The starting design is an 85-residue helical minibinder that lays its second and third helices against a dodecin domain-containing protein from Gammaproteobacteria.

Target sequence: MMSVSSVSNVSAASPVSFQDALQKGYARASQTLRGIETIEIVAERANVEAGEVKEYVVDLKIVFTLEK

Starting binder sequence: SVRELAKKVLGKVEDMIKETKALIKTANKGDKVFLTLQLKLFQKRRKELKGELSGKIPMDEKAVKAALKSAESNKKNNEKLKASQ

A model of the two together, with the target as the first chain:
Amino acid sequence: MMSVSSVSNVSAASPVSFQDALQKGYARASQTLRGIETIEIVAERANVEAGEVKEYVVDLKIVFTLEK
Amino acid sequence: SVRELAKKVLGKVEDMIKETKALIKTANKGDKVFLTLQLKLFQKRRKELKGELSGKIPMDEKAVKAALKSAESNKKNNEKLKASQ
């Protein structure tokens, strides 16, 4: 195939969970990107304050196809 | 009790698996990619909850509560995705 794919790296955070962070990251990416083909979770990390998790962060690699 | 909460959350996760599979059938290409990933995560959560309830892995109250909150958040998002179709 002669289509062109591009990569966008997105970091998203949630006070609820990694899965919710993923949901927020996809929602944001889908507002600006067309032709999303794959979503890869590159990393997960939790930001902790005073012994409690304050936010869950996911780093996403999103592959999308540029269409005419 | 944590065990009773885990049973409740397992039920919610099973419902989310069914709902997510149904949404995949009618989703646009981008949403289908996202929903497929969400489905795999819920299936992993189901396996973990069953392991906790069976005693194969230790019961983790914080993880069970997080799974509940995640299922509730994703249910709201699924309603938005369904409405936009």

On binder helix 2, Val33, Phe34 and Leu37 cover a largely hydrophobic patch that includes Leu22 and Tyr26 of the target's helix and Ile39 of a neighboring strand. On helix 3, Ser70, Ser73, Asn74 and Asn77 face a polar stretch formed by target Ser17, Gln19, Asp20 and Gln23. All structures here are computational predictions, and each outcome is calculated from the modelled interface rather than measured.

## Mutant 1

What does K62L, replacing a charged side chain on helix 3 with a hydrophobic one, do?

Prediction: Computed binding is essentially unchanged, and the starting design remains the baseline. Binder Lys62 has no consistent target contact to lose, although the mutant's placement is uncertain.

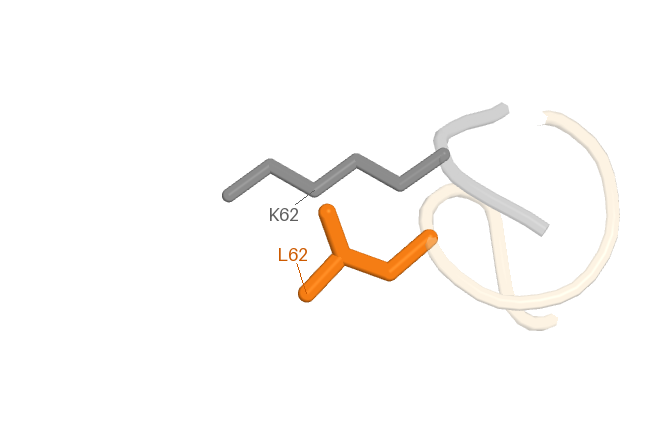
K62L, with the old side chain gray and the new one orange; target residues, blue in other close-ups, are too distant to appear. The close-ups each come from a single predicted structure, whose polar contacts are dashed; only those that persist from model to model count as bonds in the text.

## Mutant 2

How does the design respond to F34V on helix 2?

Prediction: Modelled affinity falls. Binder Phe34 rests against target Leu22, Gln23 and Tyr26, and with valine the binder cannot be placed reliably. A short, branched side chain probably cannot cover the surface that the ring does.

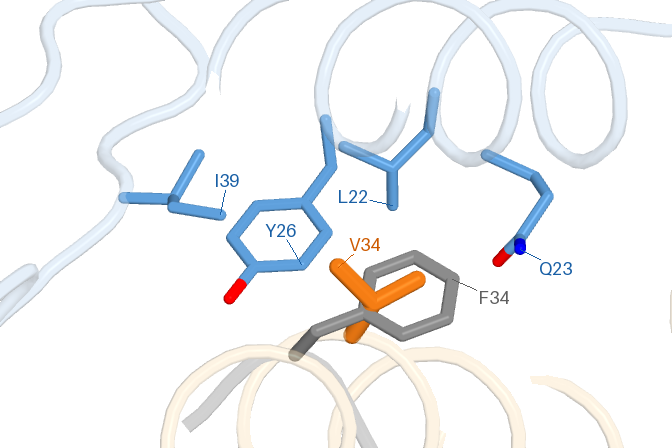
F34V beside target Leu22, Gln23, Tyr26 and Ile39.

## Mutant 3

What follows when Q38R adds a positive charge to helix 2?

Prediction: The mutant is expected to be a weaker binder. Binder Gln38 lies against target Gln19 and hydrogen-bonds to it. Arginine may be too long to reproduce this pairing of amides, but the model is too uncertain to show its contacts.

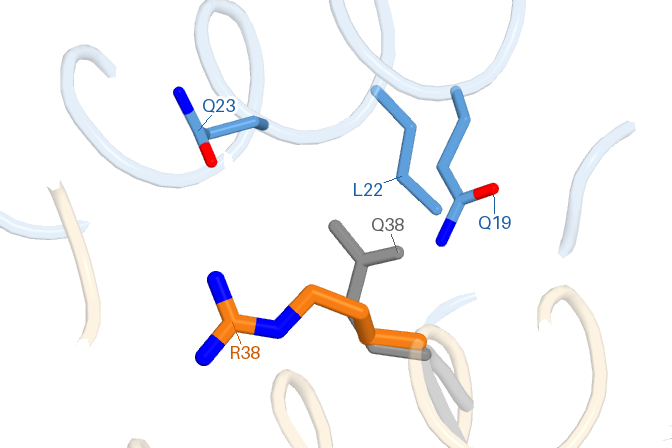
Q38R laid onto the earlier design's pose, with target Gln19, Leu22 and Gln23.

## Mutant 4

Does N77E, which puts an acid on helix 3, make a difference?

Prediction: Computed affinity stays about level, and the substitution is not kept. Binder Asn77 touches target Gln23; whether glutamate does likewise is unclear, because the mutant's position is poorly defined.

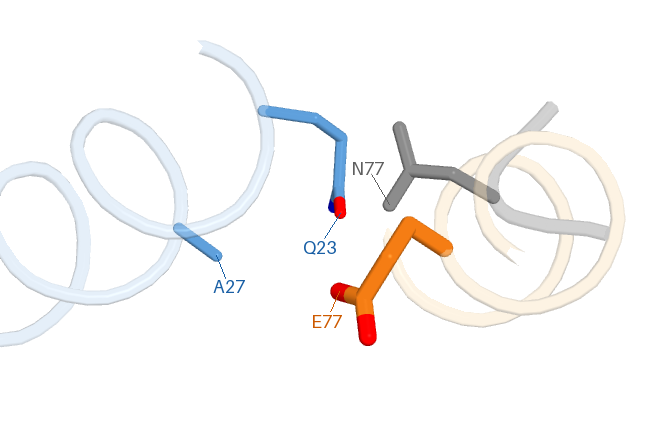
N77E near target Gln23 and Ala27.

## Mutant 5

What is the effect of S70D, an acid earlier in helix 3?

Prediction: Modelled affinity rises sharply, and S70D enters the baseline. Like serine, binder Asp70 hydrogen-bonds to target Ser17. Elsewhere, binder Gly30 gains a backbone-to-backbone hydrogen bond with target Ile36, and binder Gln38 trades its packing against target Gln19 for a hydrogen bond to Gln23.

Aspartate often suits the beginning of a helix, where backbone NH groups lack partners. That may be its advantage beside the target's helix, despite the like charge of target Asp20 nearby.

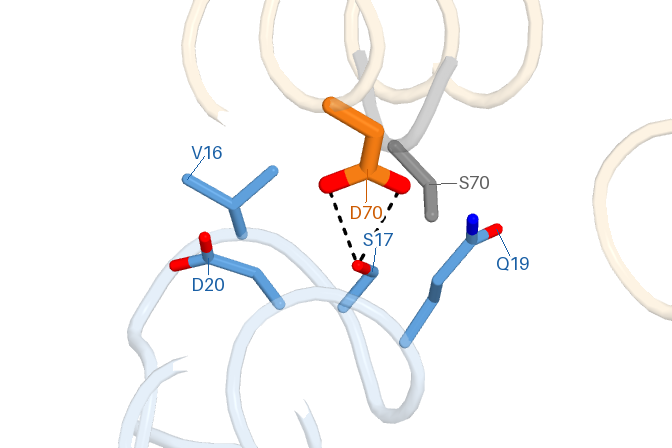
S70D with target Val16, Ser17, Gln19 and Asp20.

## Mutant 6

How does F34H, a smaller and more polar ring on helix 2, compare?

Prediction: Binding is computed to be about the same, so Phe34 stays. In this baseline it touches target Gln23 and Tyr26, whereas histidine retains only Tyr26. The binder shifts, bringing its Val33 and Leu37 against Tyr26 but losing the Gly30 hydrogen bonds. Taken with F34V, this suggests that a flat ring is what matters here.

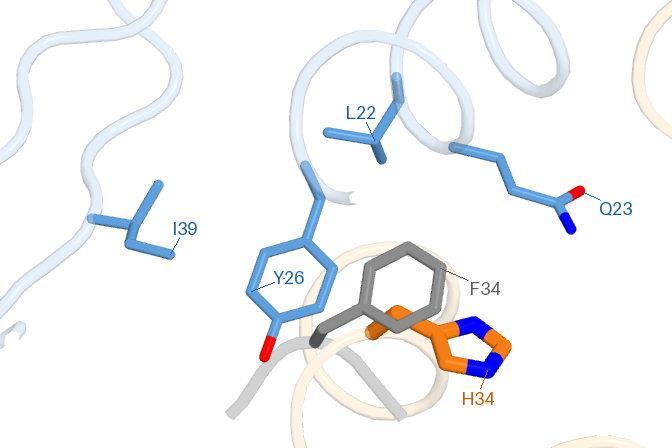
F34H among target Leu22, Gln23, Tyr26 and Ile39.

## Mutant 7

What happens when L37F enlarges a hydrophobic side chain on helix 2?

Prediction: The modelled interface deteriorates severely. Binder Leu37 nestles against target Leu22 and Ile39, while the mutant finds no dependable binding position. The space probably fits leucine but not a larger, rigid ring.

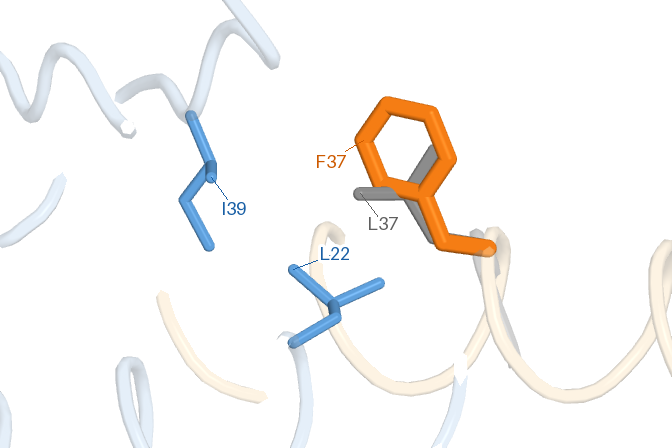
L37F next to target Leu22 and Ile39.

## Mutant 8

How does R45Y, further along helix 2, fare?

Prediction: The substitution is computed to be strongly unfavorable. Binder Arg45 only grazes target Ser17 and Gln19, yet with tyrosine the arrangement of the complex becomes uncertain. Such light contacts do not explain the loss, though the positive charge may matter.

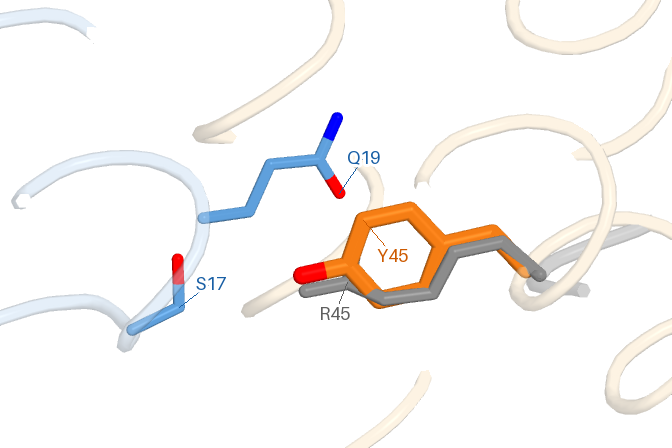
R45Y laid onto the earlier design's pose, with target Ser17 and Gln19.

## Mutant 9

What comes of L41Y, an aromatic substitution on helix 2?

Prediction: Expected affinity hardly moves, and Leu41 is retained. Either side chain leans on target Gln19. Binder Asp70 gains contact with Gln19 while binder Gln38 and Ser73 lose hydrogen bonds to the target, so gains and losses may cancel.

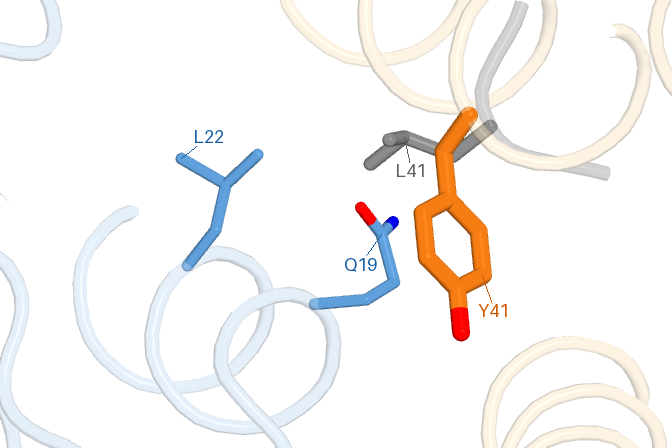
L41Y alongside target Gln19 and Leu22.

## Mutant 10

Does G51A, adding a methyl group to helix 2, alter the result?

Prediction: Modelled binding is effectively unchanged, and the baseline stands. Alanine generally favors helices more than glycine does, but neither makes a lasting target contact here.

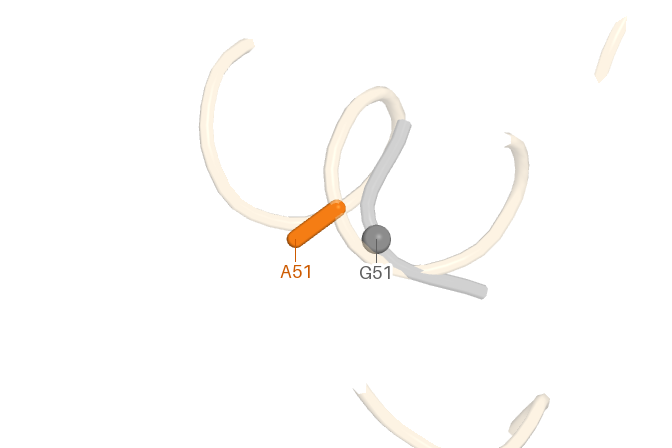
G51A, with no target residue near enough to be drawn.

## Mutant 11

What happens when N74G removes a side chain from helix 3?

Prediction: The modelled interface improves greatly, and N74G joins S70D in the baseline. Binder Asn74 hydrogen-bonds to target Gln23, whereas Gly74 uses its backbone to bond with target Gln19. The binder repositions, giving up contacts with target Ile36 and Glu37, and its Lys44 and Arg45 now form salt bridges with target Glu44. Removing the side chain plausibly makes room for this new seating.

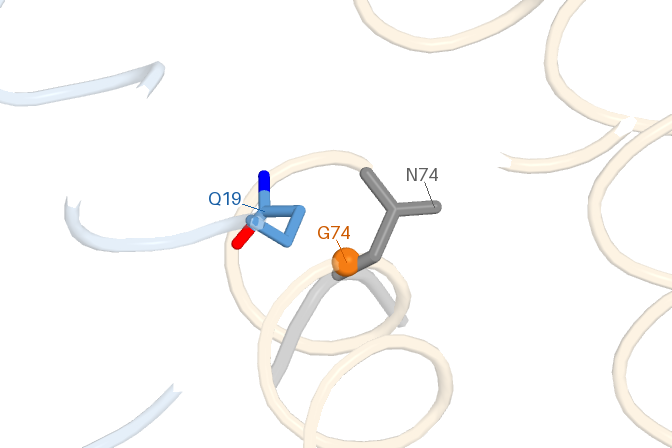
N74G near target Gln19, with the old binder laid onto the new pose.

## Mutant 12

What does N77F, exchanging an amide for a ring on helix 3, do?

Prediction: This mutant is expected to be a stronger binder and becomes the baseline. Binder Phe77 cannot make asparagine's hydrogen bond to target Gln23 but still lies against that residue. Binder Leu37 now reaches target Ile41, and binder Leu41 meets target Leu22 and Ile41. The added hydrophobic contact seems to outweigh the lost hydrogen bonds, including those from binder Ser73 and Gly74 to target Gln19.

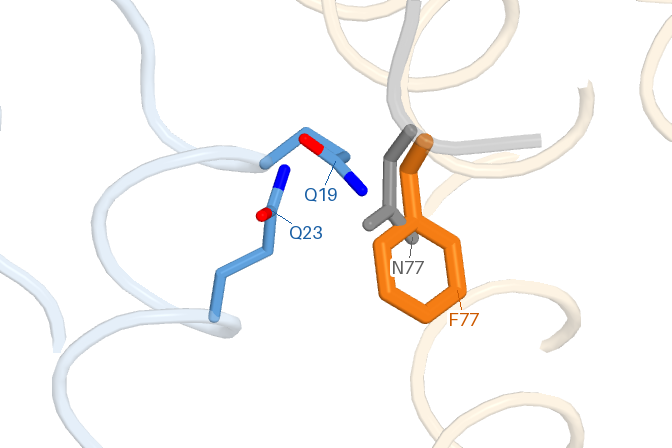
N77F with target Gln19 and Gln23.

## Mutant 13

How does the design respond to the hydrophobic substitution R45L on helix 2?

Prediction: Computed affinity falls steeply. Binder Arg45 forms a salt bridge with target Glu44, while leucine finds no regular partner. Binder Leu41 also loses touch with target Ile41, though binder Asp70 gains contact with target Phe18. The missing charge pair is the likeliest cause.

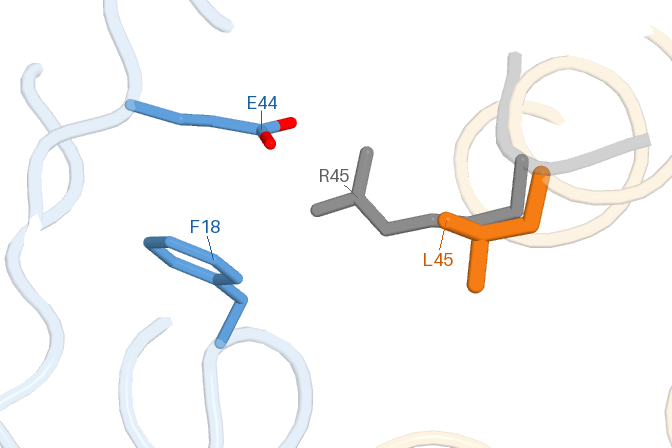
R45L near target Phe18 and Glu44.

## Mutant 14

What is the effect of D70Y, placing a ring on helix 3?

Prediction: Modelled binding is greatly reduced. In the baseline, binder Asp70 hydrogen-bonds to the backbone of target Phe18 and Gln19, capping the start of that helix. The tyrosine mutant cannot be positioned with confidence, probably because a bulky, neutral ring cannot supply this cap.

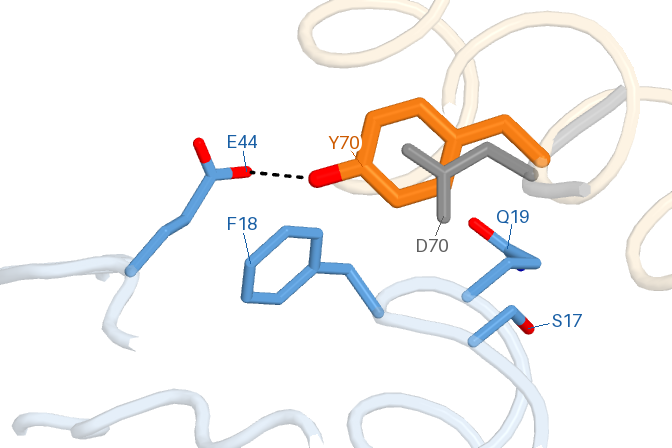
D70Y with target Ser17, Phe18, Gln19 and Glu44.

## Mutant 15

How does R45Q, a neutral polar substitution on helix 2, fare?

Prediction: It is computed to be unfavorable, so Arg45 stays. Glutamine loses the salt bridge to target Glu44 and makes no persistent contact of its own. The penalty is milder than with leucine, perhaps because glutamine suits polar surroundings or because binder Gln38 gains packing against target Gln19.

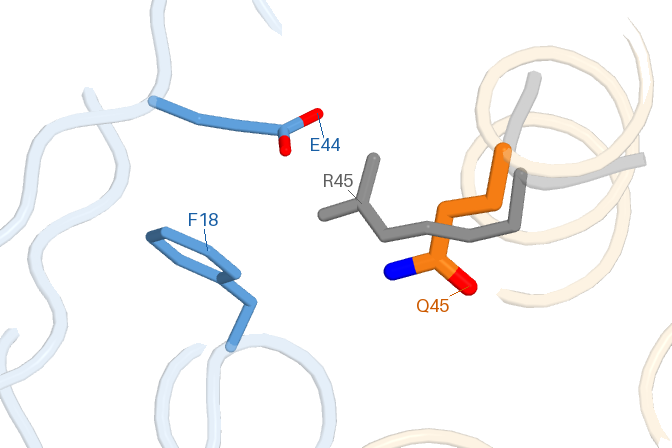
R45Q beside target Phe18 and Glu44.

## Mutant 16

What follows when G74Q adds an amide side chain to helix 3?

Prediction: A much weaker binder is expected, and Gly74 is kept. Binder Gly74 just brushes target Gln19, and Gln74 scarcely reaches target Gln23. The binder shifts, recovering its earlier contacts with target Ile36 and Glu37 while its Leu37 and Leu41 lose hydrophobic contacts. Like asparagine, glutamine appears to obstruct the seating that glycine allows.

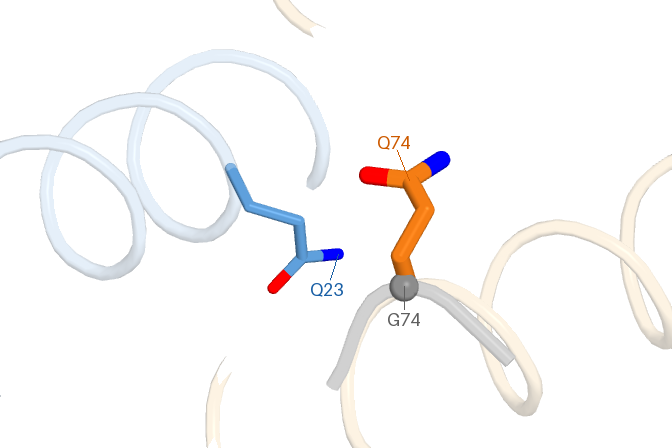
G74Q near target Gln23, with the old binder laid onto the new pose.

## What the predictions favor

The best design of the series is S70D+N74G+N77F, with a confidently modelled interface and predicted binding greatly improved over the start.

Final binder sequence: SVRELAKKVLGKVEDMIKETKALIKTANKGDKVFLTLQLKLFQKRRKELKGELSGKIPMDEKAVKAALKDAESGKKFNEKLKASQ

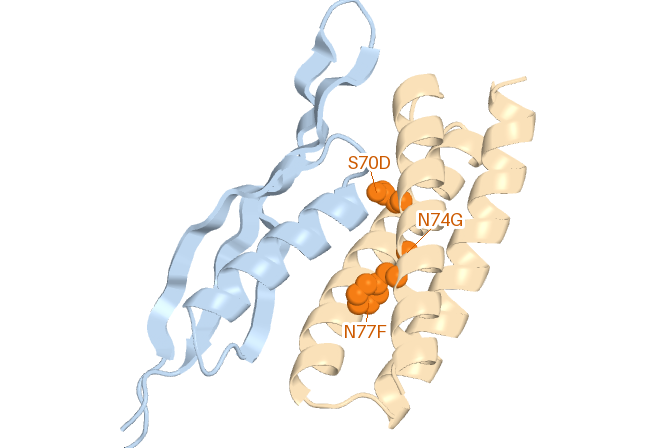
The whole final complex, with the target pale blue, the binder pale orange and the side chains that differ from the start as orange spheres.

On binder helix 2, the predictions favor a hydrophobic face of Val33, Phe34, Leu37 and Leu41 over target Leu22, Tyr26, Ile39 and Ile41. Position 34 prefers a ring and position 37 prefers leucine to phenylalanine, while position 41 tolerates tyrosine, at least in the earlier pose. Beside this face, binder Gln38 supplies an amide for target Gln19, and binder Lys44 and Arg45 supply positive charge for target Glu44.

On binder helix 3, they favor aspartate at 70 to cap the target's helix, glycine at 74 to leave room, and phenylalanine at 77 to lie against target Gln23. The substitutions at 51 and 62, away from the target, make little predicted difference.

The models argue against shrinking binder position 34 to valine, placing bulky rings at 37 or 70, putting arginine at 38, removing the charge at 45, or giving 74 an amide side chain.